The binder covers a surface of carbon monoxide dehydrogenase from Pseudomonadota that is built mostly from loops and parts of helices, with hydrophobic, polar and charged side chains lying side by side. The target chain may be only one domain of the enzyme. The binder is a nanobody (VHH), numbered sequentially along its chain rather than by an antibody scheme.

Target sequence: MYNFRYHKAETIENATSLIAQSDDPKILAGGHTLIPTLKQRLSQPSDIIDISSIDELKAITLGNGYITIGALCTHSQISNSPDIKKNLPGLSELANQIGDPQVRHKGTIGGSIANADPAADYPAAVLALEGEIMTSIKNHLAANFFVDMFETALVSDEIITGIRLKIPNSSTYKKFRNPASGYAMVGVFMARYDNDVKIAVTGASSSAYRMEDLEGLLNINFNNDIMADINIDTTNFNDDIHASAKYRGIILRVLLEEAILELR

Starting design: QLQLVESGGGLVQAGGSLRLSCTASGSVVKMGWFRQGPGKEREFVAYILVPDGTTYYADSVKGRFTISRDNAKNTLYLQMNSLKSEDTAVYYCAAAESRGSDDYVWGKGTRVTVSS

A model of the two together, with the target as the first chain:
């Protein structure tokens, strides 16, 4: 009878050590996978490392101008959190628009970010909120994390443990969803800080990205008037049977204008 | 228990074509092709959202590969044209049964070898 070694980790440090010591580790997270699609092991594991008992992976904590969200926090937990509703209303709105209620009770922020689906919602929020992706190995700045479709800065056996988000003065998420799948055809996360505007787009191209030029303009004059002078470059936008690259550009402009109006 | 069976791999000369198939034993909401060359990390190739037919392609295969699906047969296809030696890999089919869950089921893979 073939067996693997089973380990129940009670801390992130313990889990990290067990992963590093194992030849072919598999992470067990209470029926969820925190490993990116590209890094999921297809072979039989030497070790199973159960992280489902680590309380900080399920916690939402507020402090020092930041909210830290554990990687195993579900979409439902995020959307219903009083601290997130108050301090990150855009993120609460985003989480509430993922799938349906049953999906929101099972899916996690850590799994979504690790997977980096081109139409996923959270990458826009993490980028716009100057997020840090905390892992078993190190912290990653969100600006350097999302590389391409299903591709992140994570290496093999690196797992996401939490997401640290800078609290803005205001935030909103505007989404035009694909009707059949519910994924973002275009999604825009906008956040206003004291001296800064952050804007991130998901669903329109291969990965989520920041609109740094528009951020600079809106930081000087936060008003829809400047949108008349903005050319949205759709060169790298997706083009499919439901929406051309040009149509996605039109949608993006509308969502940006709605977000500006809401946050002024 | 969802199972995925790939077929269609083989040996082909550079510039040639192959068509891969992947049949799913049950309902899926998203399916895709991934590949892993010898000594390399697995990489994304192409992906389809089953309910609406939205497709995505890696830049390295755009214009050469076409992903499609026959809903009646529950089968995903990858038409690979203008094959290059760097396309040599084991090609894996992957699928998810539900939206918002990132738990993928994987096939065993089918080998594609492109000779010069």
């Amino acid at each position: 009878m073939y067996n693997f070694r089973y380990h129940k980790a009670e801390t992130i440090e313990n889990a990290t050590s067990l992963i590093a010591q194992s030849d072919d580790p598999k992470i067990l997270a209470g029926g969820h996978t925190l490993i990116p699609t590209l890094k999921q092991r297809l072979s039989q594991p030497s070790d199973i490392i159960d992280i489902s008992s680590i309380d900080e992976l399920k916690a939402i904590t507020l402090g020092n101008g930041y909210i830290t969200i554990g990687a195993l926090c579900t979409h439902s937990q995020i959307s219903n959190s009083p601290d997130i509703k108050k301090n990150l209303p855009g993120l609460s709105e985003l989480a509430n628009q993922i799938g349906d209620p049953q999906v929101r009770h099972k899916g996690t922020i850590g799994g979504s970010i690790a997977n980096a689906d081109p139409a996923a919602d959270y990458p826009a929020a993490v980028l716009a909120l100057e997020g840090e992706i905390m892992t078993s190995i190190k912290n990653h700045l969100a600006a350097n994390f999302f590389v391409d479709m299903f591709e992140t800065a994570l290496v093999s056996d690196e797992i996401i443990t939490g997401i640290r988000l800078k609290i803005p003065n205001s935030s909103t998420y505007k989404k035009f969803r694909n009707p059949a799948s519910g994924y973002a055809m275009v999604g825009v996360f906008m956040a206003r800080y004291d001296n800064d505007v952050k804007i991130a787009v998901t669903g329109a191209s291969s990965s989520a990205y920041r609109m740094e030029d528009l951020e600079g303009l809106l930081n000087i004059n936060f008003n829809n008037d400047i949108m008349a002078d903005i050319n949205i470059d759709t060169t790298n936008f997706n083009d499919d049977i439901h929406a051309s690259a040009k149509y996605r550009g039109i949608i993006l402009r509308v969502l940006l204008e709605e977000a500006i109006l809401e946050l002024r | 228990q969802l199972q995925l069976v790939e077929s269609g791999g083989g040996l082909v000369q550079a510039g040639g074509s192959l068509r891969l198939s992947c049949t799913a034993s049950g309902s899926v909401v998203k399916m895709g092709w991934f590949r892993q060359g010898p000594g390399k990390e697995r990489e994304f190739v192409a992906y389809i959202l089953v309910p609406d037919g939205t497709t995505y392609y890696a830049d390295s295969v755009k214009g050469r590969f076409t992903i499609s699906r026959d809903n009646a047969k529950n089968t995903l296809y990858l038409q690979m044209n203008s094959l290059k030696s760097e396309d040599t890999a084991v090609y894996y089919c992957a699928a998810a049964e539900s939206r918002g869950s990132d738990d993928y089921v994987w096939g065993k893979g089918t080998r594609v070898t492109v000779s010069s």

Every statement about binding comes from a prediction of interface quality, so structures and outcomes alike are computed rather than measured.

In the starting model, the nanobody's Phe34, Phe44, Tyr92 and Trp106 cover a largely hydrophobic area formed by the target's Thr37, Leu38, Leu42, Met149 and Phe150. The binder's CDR2 loop lies against target Asn178, Ser181 and His242, while its CDR3 reaches target Thr33, Asn115 and Tyr183. Each trial makes substitutions in the working design, meaning the best nanobody so far.

Trial 1 changes Leu49 to Phe, Asp102 to Asn and Tyr104 to Ser, and the variant is a far poorer predicted binder. In the working design, Leu49 rests on target Tyr183, Tyr104 rests on target Thr37, and Asp102 hydrogen-bonds to the target's Asn115 and Ser112 backbone. The variant cannot be placed reliably, so its contacts are unknown. Added bulk, lost charge or the missing ring could each be responsible, and none of the substitutions is kept.

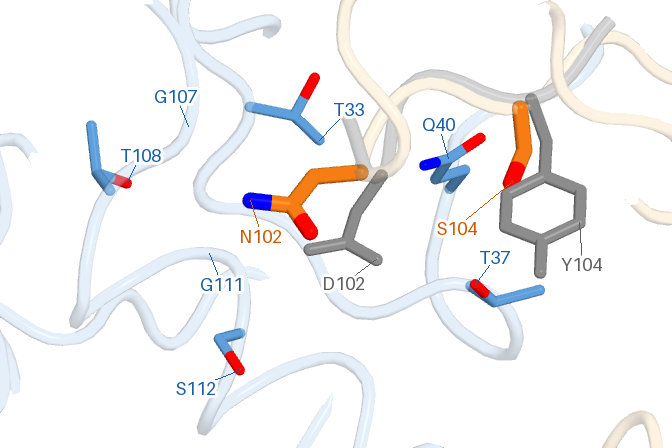
Asp102 to Asn and Tyr104 to Ser, with old side chains in gray, new ones in orange and target residues, including Thr37, Gly111 and Ser112, in blue. These views use one predicted model apiece and draw its polar contacts as dashes; only those that persist from model to model count as bonds in the text.

In trial 2, Tyr47 to Ile, Asp52 to Thr and Asp102 to Ser give a poorer predicted binder. Ile47 still touches target Phe150 but has no hydroxyl to bond with target Asp117. Thr52 sits against the target's Ala180 and His242 without the aspartate's hydrogen bonds to Asn178 and Ser181, and Ser102 touches target Asn115 without bonding to it. Elsewhere, binder Asp103 loses a bond to target Thr33, while the backbone of binder Gly100 gains one to target Tyr183. The net loss of hydrogen bonding probably explains the decline, and the starting design stays.

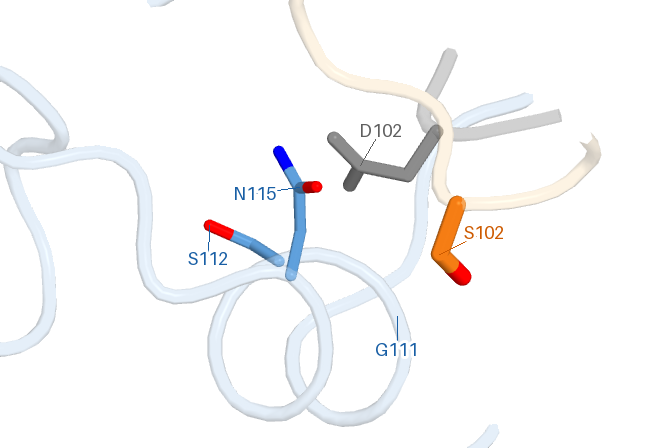
Asp102 to Ser beside the target's Gly111, Ser112 and Asn115.

Trial 3 pairs Lys30 to Met with Thr54 to Ser. The result is a much poorer predicted binder and is dropped. Lys30 forms a salt bridge with target Asp117 and a hydrogen bond to target Tyr183, and Thr54 leans on target Asp240. Methionine has much of lysine's reach but no charge, so it may leave Asp117 without a positive partner. The variant has no dependable pose in which to check this.

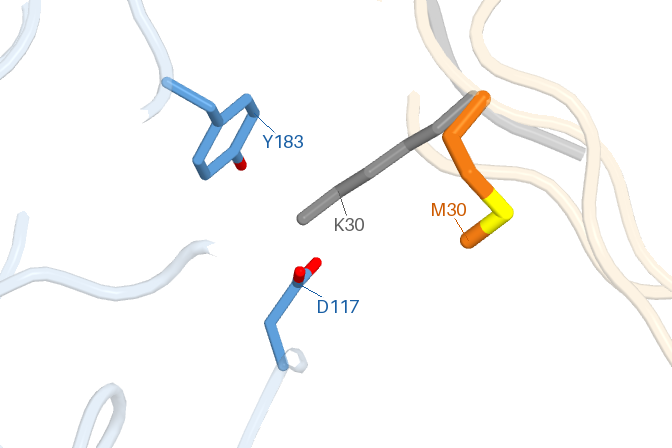
Lys30 to Met near target Asp117 and Tyr183, with the variant laid onto the earlier design's pose.

With Arg99 to Asn alone, trial 4 yields about as good a predicted binder as the working design. The shorter side chain keeps contact with the target's Gly99 and Tyr183, and its hydrogen bond moves from the target backbone at Ser181 to Gly182. Binder Tyr104 gains a bond to target Asp117, while binder Asp102 and Asp103 lose bonds to target Asn115 and Thr33, respectively. Arginine's length and charge seem dispensable here, but the working design is unchanged.

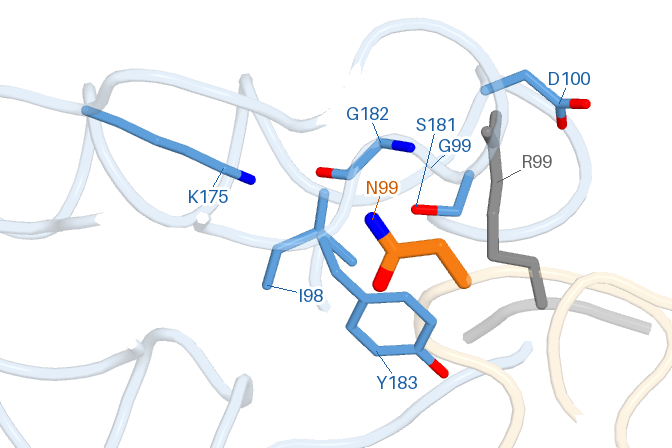
Arg99 to Asn among target residues including Gly99, Ser181, Gly182 and Tyr183.

Trial 5 takes Tyr47 to His and Asp52 to Asn, producing a poorer predicted binder that is set aside. The original residues hydrogen-bond to the target, Tyr47 to Asp117 and Asp52 to Asn178 and Ser181. Histidine may be too short to stand in for tyrosine, and asparagine trades an accepting oxygen for a donor group. Both explanations are tentative because the variant's placement is uncertain.

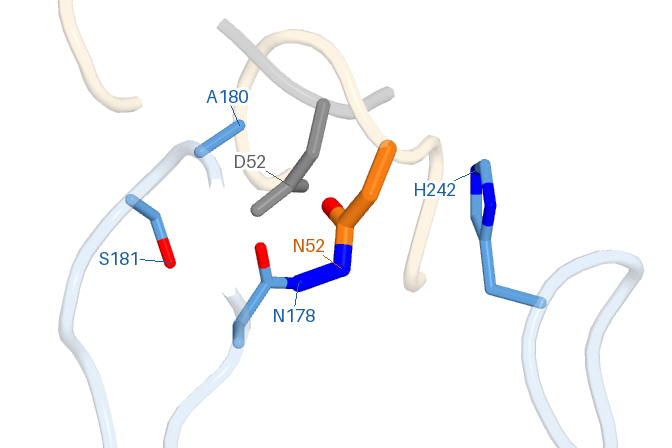
Asp52 to Asn with the target's Asn178, Ala180, Ser181 and His242.

Asp52 to Val, Gly53 to Asn and Gly100 to Asp make up trial 6, and this variant is also a poorer predicted binder. Valine cannot make the side-chain hydrogen bonds of Asp52. Binder Gly53 only grazes target His242, and binder Gly100 lies lightly against the target's His75, Val103, Gly107 and Tyr183. Side chains in place of these glycines might crowd the interface or restrict the loops, though no trustworthy pose emerges to show it. The starting design remains in use.

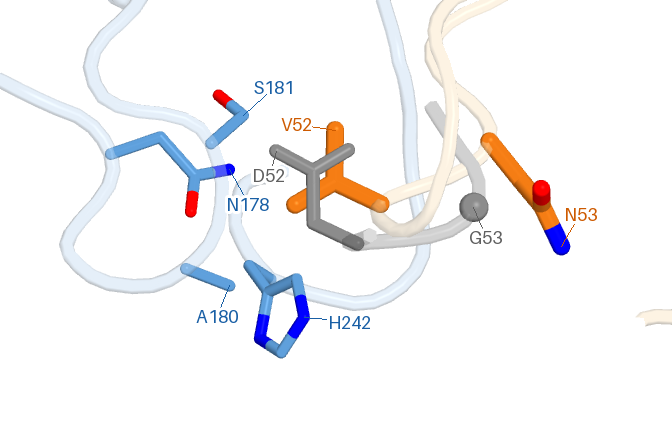
Asp52 to Val and Gly53 to Asn near target Asn178, Ser181 and His242.

Trial 7 changes Leu49 to Arg and Asp52 to Glu, and the variant is a comparable predicted binder. Arg49 keeps leucine's contact with target Tyr183 and adds a salt bridge to target Asp117. Glu52 still bonds to the target's Ser181 and, through its own backbone, to His242, but no longer to Asn178. A gain and a loss may cancel, or both may be small. Neither substitution is adopted from this trial.

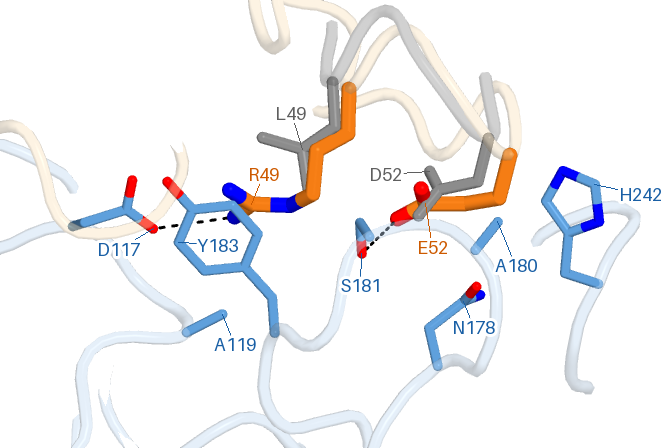
Leu49 to Arg and Asp52 to Glu with target Asp117, Asn178, Ser181, Tyr183 and His242.

After Pro51 to Phe and Tyr56 to Phe in trial 8, the design is neither a clearly better nor a clearly poorer predicted binder. Phe51 meets target Ala180 as proline does, and Phe56 preserves tyrosine's contacts with the target's Pro118, Met149 and Asn238. This suggests that the ring at position 56 matters more than its hydroxyl. A salt bridge appears between binder Asp103 and target Lys106 without an overall gain, so the working design stands.

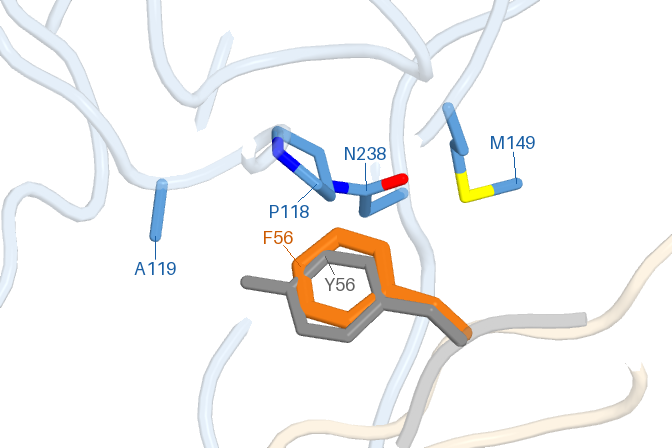
Tyr56 to Phe against the target's Pro118, Ala119, Met149 and Asn238.

Trial 9 combines Ala96 to Val, Arg99 to Leu and Tyr104 to Asp, giving a far poorer predicted binder that is discarded. Ala96 has no consistent target contact, so valine there could act through the shape of the nanobody. Leucine's side chain cannot replace the bond from Arg99 to the backbone of target Ser181, and aspartate puts a charge where Tyr104 meets target Thr37. The model settles on no reliable arrangement, and these possibilities cannot be separated.

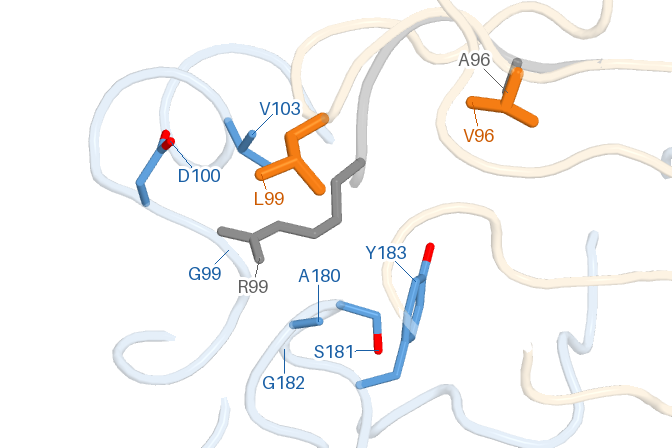
Arg99 to Leu and Ala96 to Val, laid onto the earlier design's pose, with target Gly99, Ser181, Gly182 and Tyr183.

In trial 10 the substitutions are Asp52 to His, Tyr56 to Leu and Asp102 to His, and a much poorer predicted binder results. Bulkier rings replace the aspartates that bond to target Asn178, Ser181 and Asn115, while the aromatic ring against target Pro118 and Met149 disappears. The new contacts cannot be read with confidence, but disturbing several parts of the interface at once is a plausible cause. Nothing is carried forward.

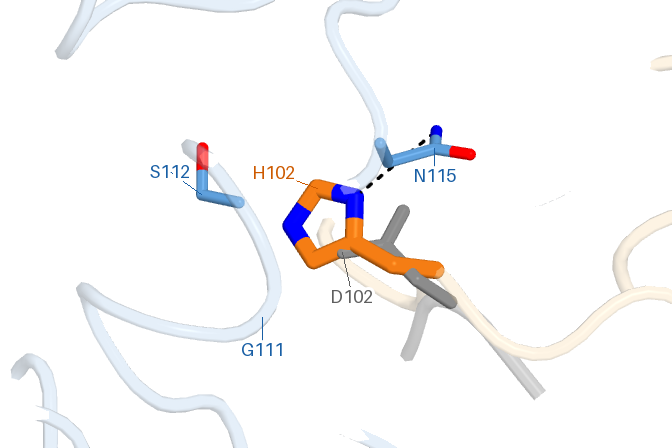
Asp102 to His next to target Gly111, Ser112 and Asn115.

Trial 11 combines Leu49 to Arg, Arg99 to Asn and Ser101 to Asp, giving a far better predicted binder. Ser101 has no stable partner, whereas Asp101 forms a salt bridge with target Lys106. Arg49 lies along the target's Ser181 and Tyr183 and takes over the salt bridge to Asp117 from binder Lys30. Asn99 retains the bond to the backbone of target Ser181. Binder Thr54 gains a bond to target His242, although binder Pro51 leaves target Ala180 and binder Asp102 loses its bond to target Ser112.

Arg49 and Asn99 have each appeared in a variant that changed little, which makes the new charge pair at position 101 an attractive explanation. No variant isolates it, however, and the gain may need the combination. All three substitutions enter the working design.

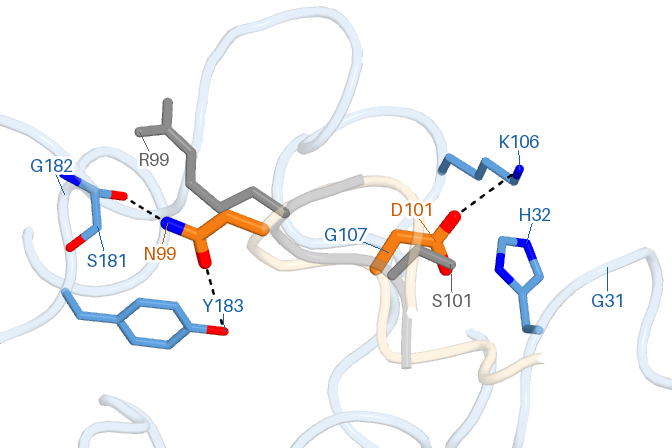
Arg99 to Asn and Ser101 to Asp with target residues including Lys106, Gly107, Ser181 and Tyr183.

Thr55 to Ile and Asp103 to Ser, in trial 12, make a better predicted binder. Neither residue at position 55 holds a contact with the target. In the working design Asp103 only brushes the target's Gly31 and Thr33, whereas Ser103 hydrogen-bonds to the Gly31 backbone. A small neutral side chain may suit this loop better than a carboxylate, though an indirect effect of Ile55 is also possible. Both are kept.

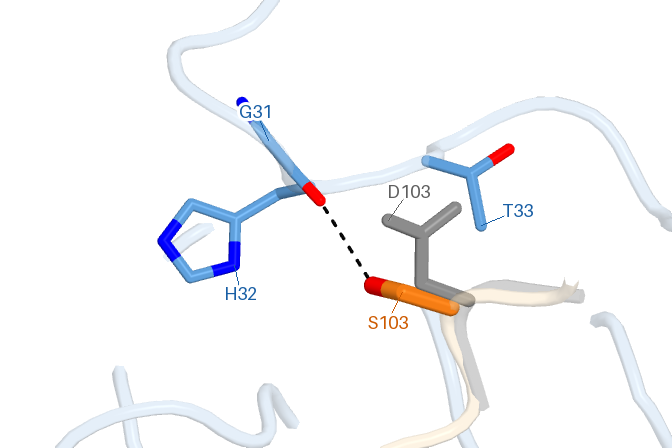
Asp103 to Ser beside the target's Gly31, His32 and Thr33.

Trial 13 changes only Arg49 to Val, and the variant is a poorer predicted binder. Valine still touches target Tyr183 but gives up the contact with target Ser181 and the salt bridge to target Asp117. Binder Thr54 also loses its bond to target His242, and binder Tyr56 parts from target Phe150. Binder Lys30 resumes its pairing with Asp117, apparently without making up the difference. A long, positive side chain seems useful in this setting, and Arg49 stays.

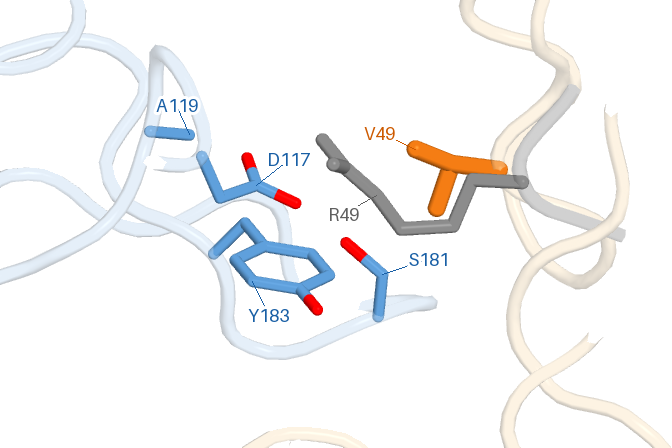
Arg49 to Val with target Asp117, Ala119, Ser181 and Tyr183.

In trial 14, Tyr104 to Asp on its own leaves a poorer predicted binder. Both side chains only skim the target's Thr37 and Asn115, so direct contacts do not explain the result. The effect may be indirect, since binder Arg42 loses its bond to the backbone of target Thr37 and binder Asp101 loses contact with target Gly107. Tyr104 is retained.

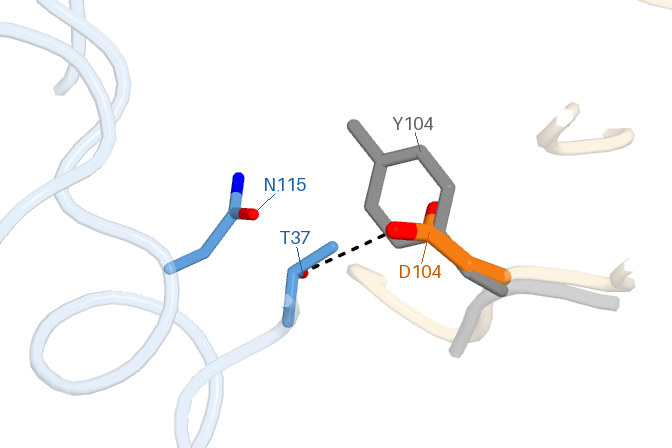
Tyr104 to Asp near the target's Thr37 and Asn115.

Trial 15 takes Val29 to Phe, and the result is a better predicted binder. Valine makes no lasting contact with the target, but the larger ring reaches the target's Ser181 and Tyr183, and binder Pro51 also settles against Ser181. The gain probably comes from covering more of this target loop and its aromatic side chain. Phe29 joins the working design.

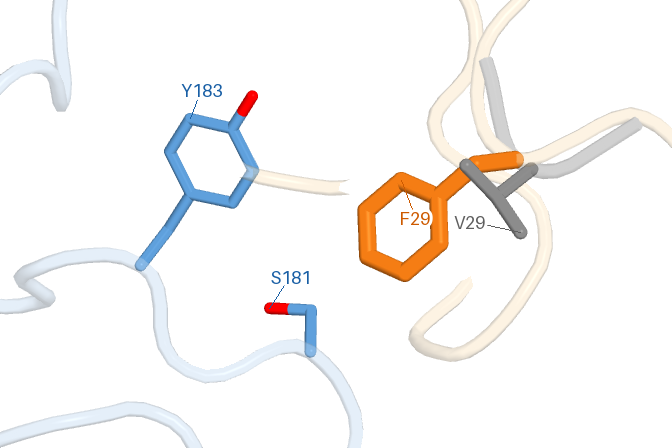
Val29 to Phe beside target Ser181 and Tyr183.

With Asp52 to Gln, Asn99 to Val and Ser103 to His, trial 16 produces a far poorer predicted binder. Gln52 keeps the bonds to target Ser181 and His242 but not to Asn178. Val99 touches the target's Ser181 and Gly182, losing asparagine's bond to the Ser181 backbone and its contact with Tyr183. Ser103 by now lies only loosely against target Gly31 and His32, as does His103. Binder Phe29 also comes away from target Ser181 and Tyr183, so a looser fit around that loop is a likely cause, despite some new contacts elsewhere. The substitutions are rejected.

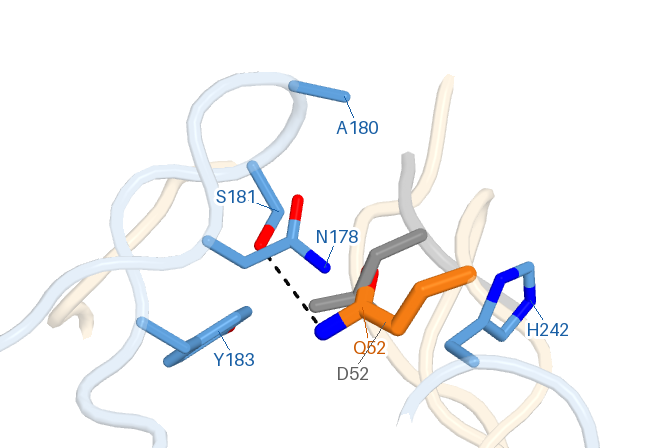
Asp52 to Gln among the target's Asn178, Ala180, Ser181, Tyr183 and His242.

The best design overall is the one from trial 15, a far better predicted binder than the start, with a confidently modelled interface. It carries Val29 to Phe, Leu49 to Arg, Thr55 to Ile, Arg99 to Asn, Ser101 to Asp and Asp103 to Ser.

Final design: QLQLVESGGGLVQAGGSLRLSCTASGSVFKMGWFRQGPGKEREFVAYIRVPDGTIYYADSVKGRFTISRDNAKNTLYLQMNSLKSEDTAVYYCAAAESNGDDSYVWGKGTRVTVSS

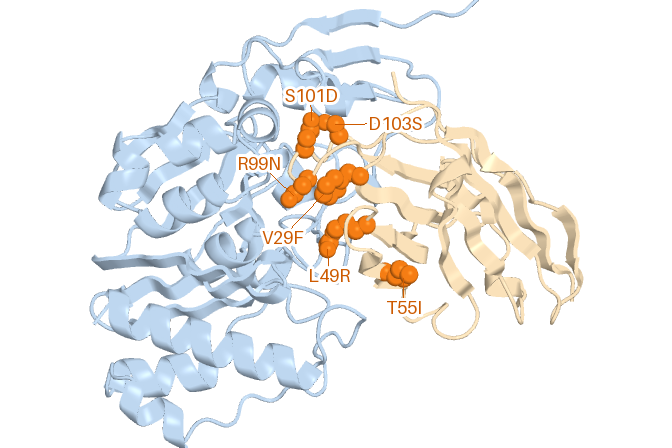
The whole final complex, with the target in pale blue, the binder in pale orange and the side chains that differ from the start as orange spheres.

Against this target, the predictions favor a binder that closely covers the loop bearing Ser181 and Tyr183 and complements the nearby charges. Single substitutions support an aromatic ring at binder position 29 and arginine at 49, which both covers the loop and pairs with target Asp117. Evidence from combined substitutions favors an acid at 101, facing target Lys106, and a small polar residue at 103. Position 99 appears to suit a side chain that can donate a hydrogen bond to the target backbone, as asparagine and arginine do.

The favored models also keep the hydrogen bonds from binder Lys30 to target Tyr183, Tyr47 to target Asp117, Asp52 to target Asn178 and Ser181, and Asp102 to target Asn115. Aromatic residues at binder positions 34, 44, 56, 92 and 106 cover the hydrophobic area, though only 56 is varied among them. The predictions disfavor valine at 49 and aspartate at 104, along with combinations that strip hydrogen-bonding groups or charge from positions 30, 47, 52 and 102 or make position 99 purely hydrophobic.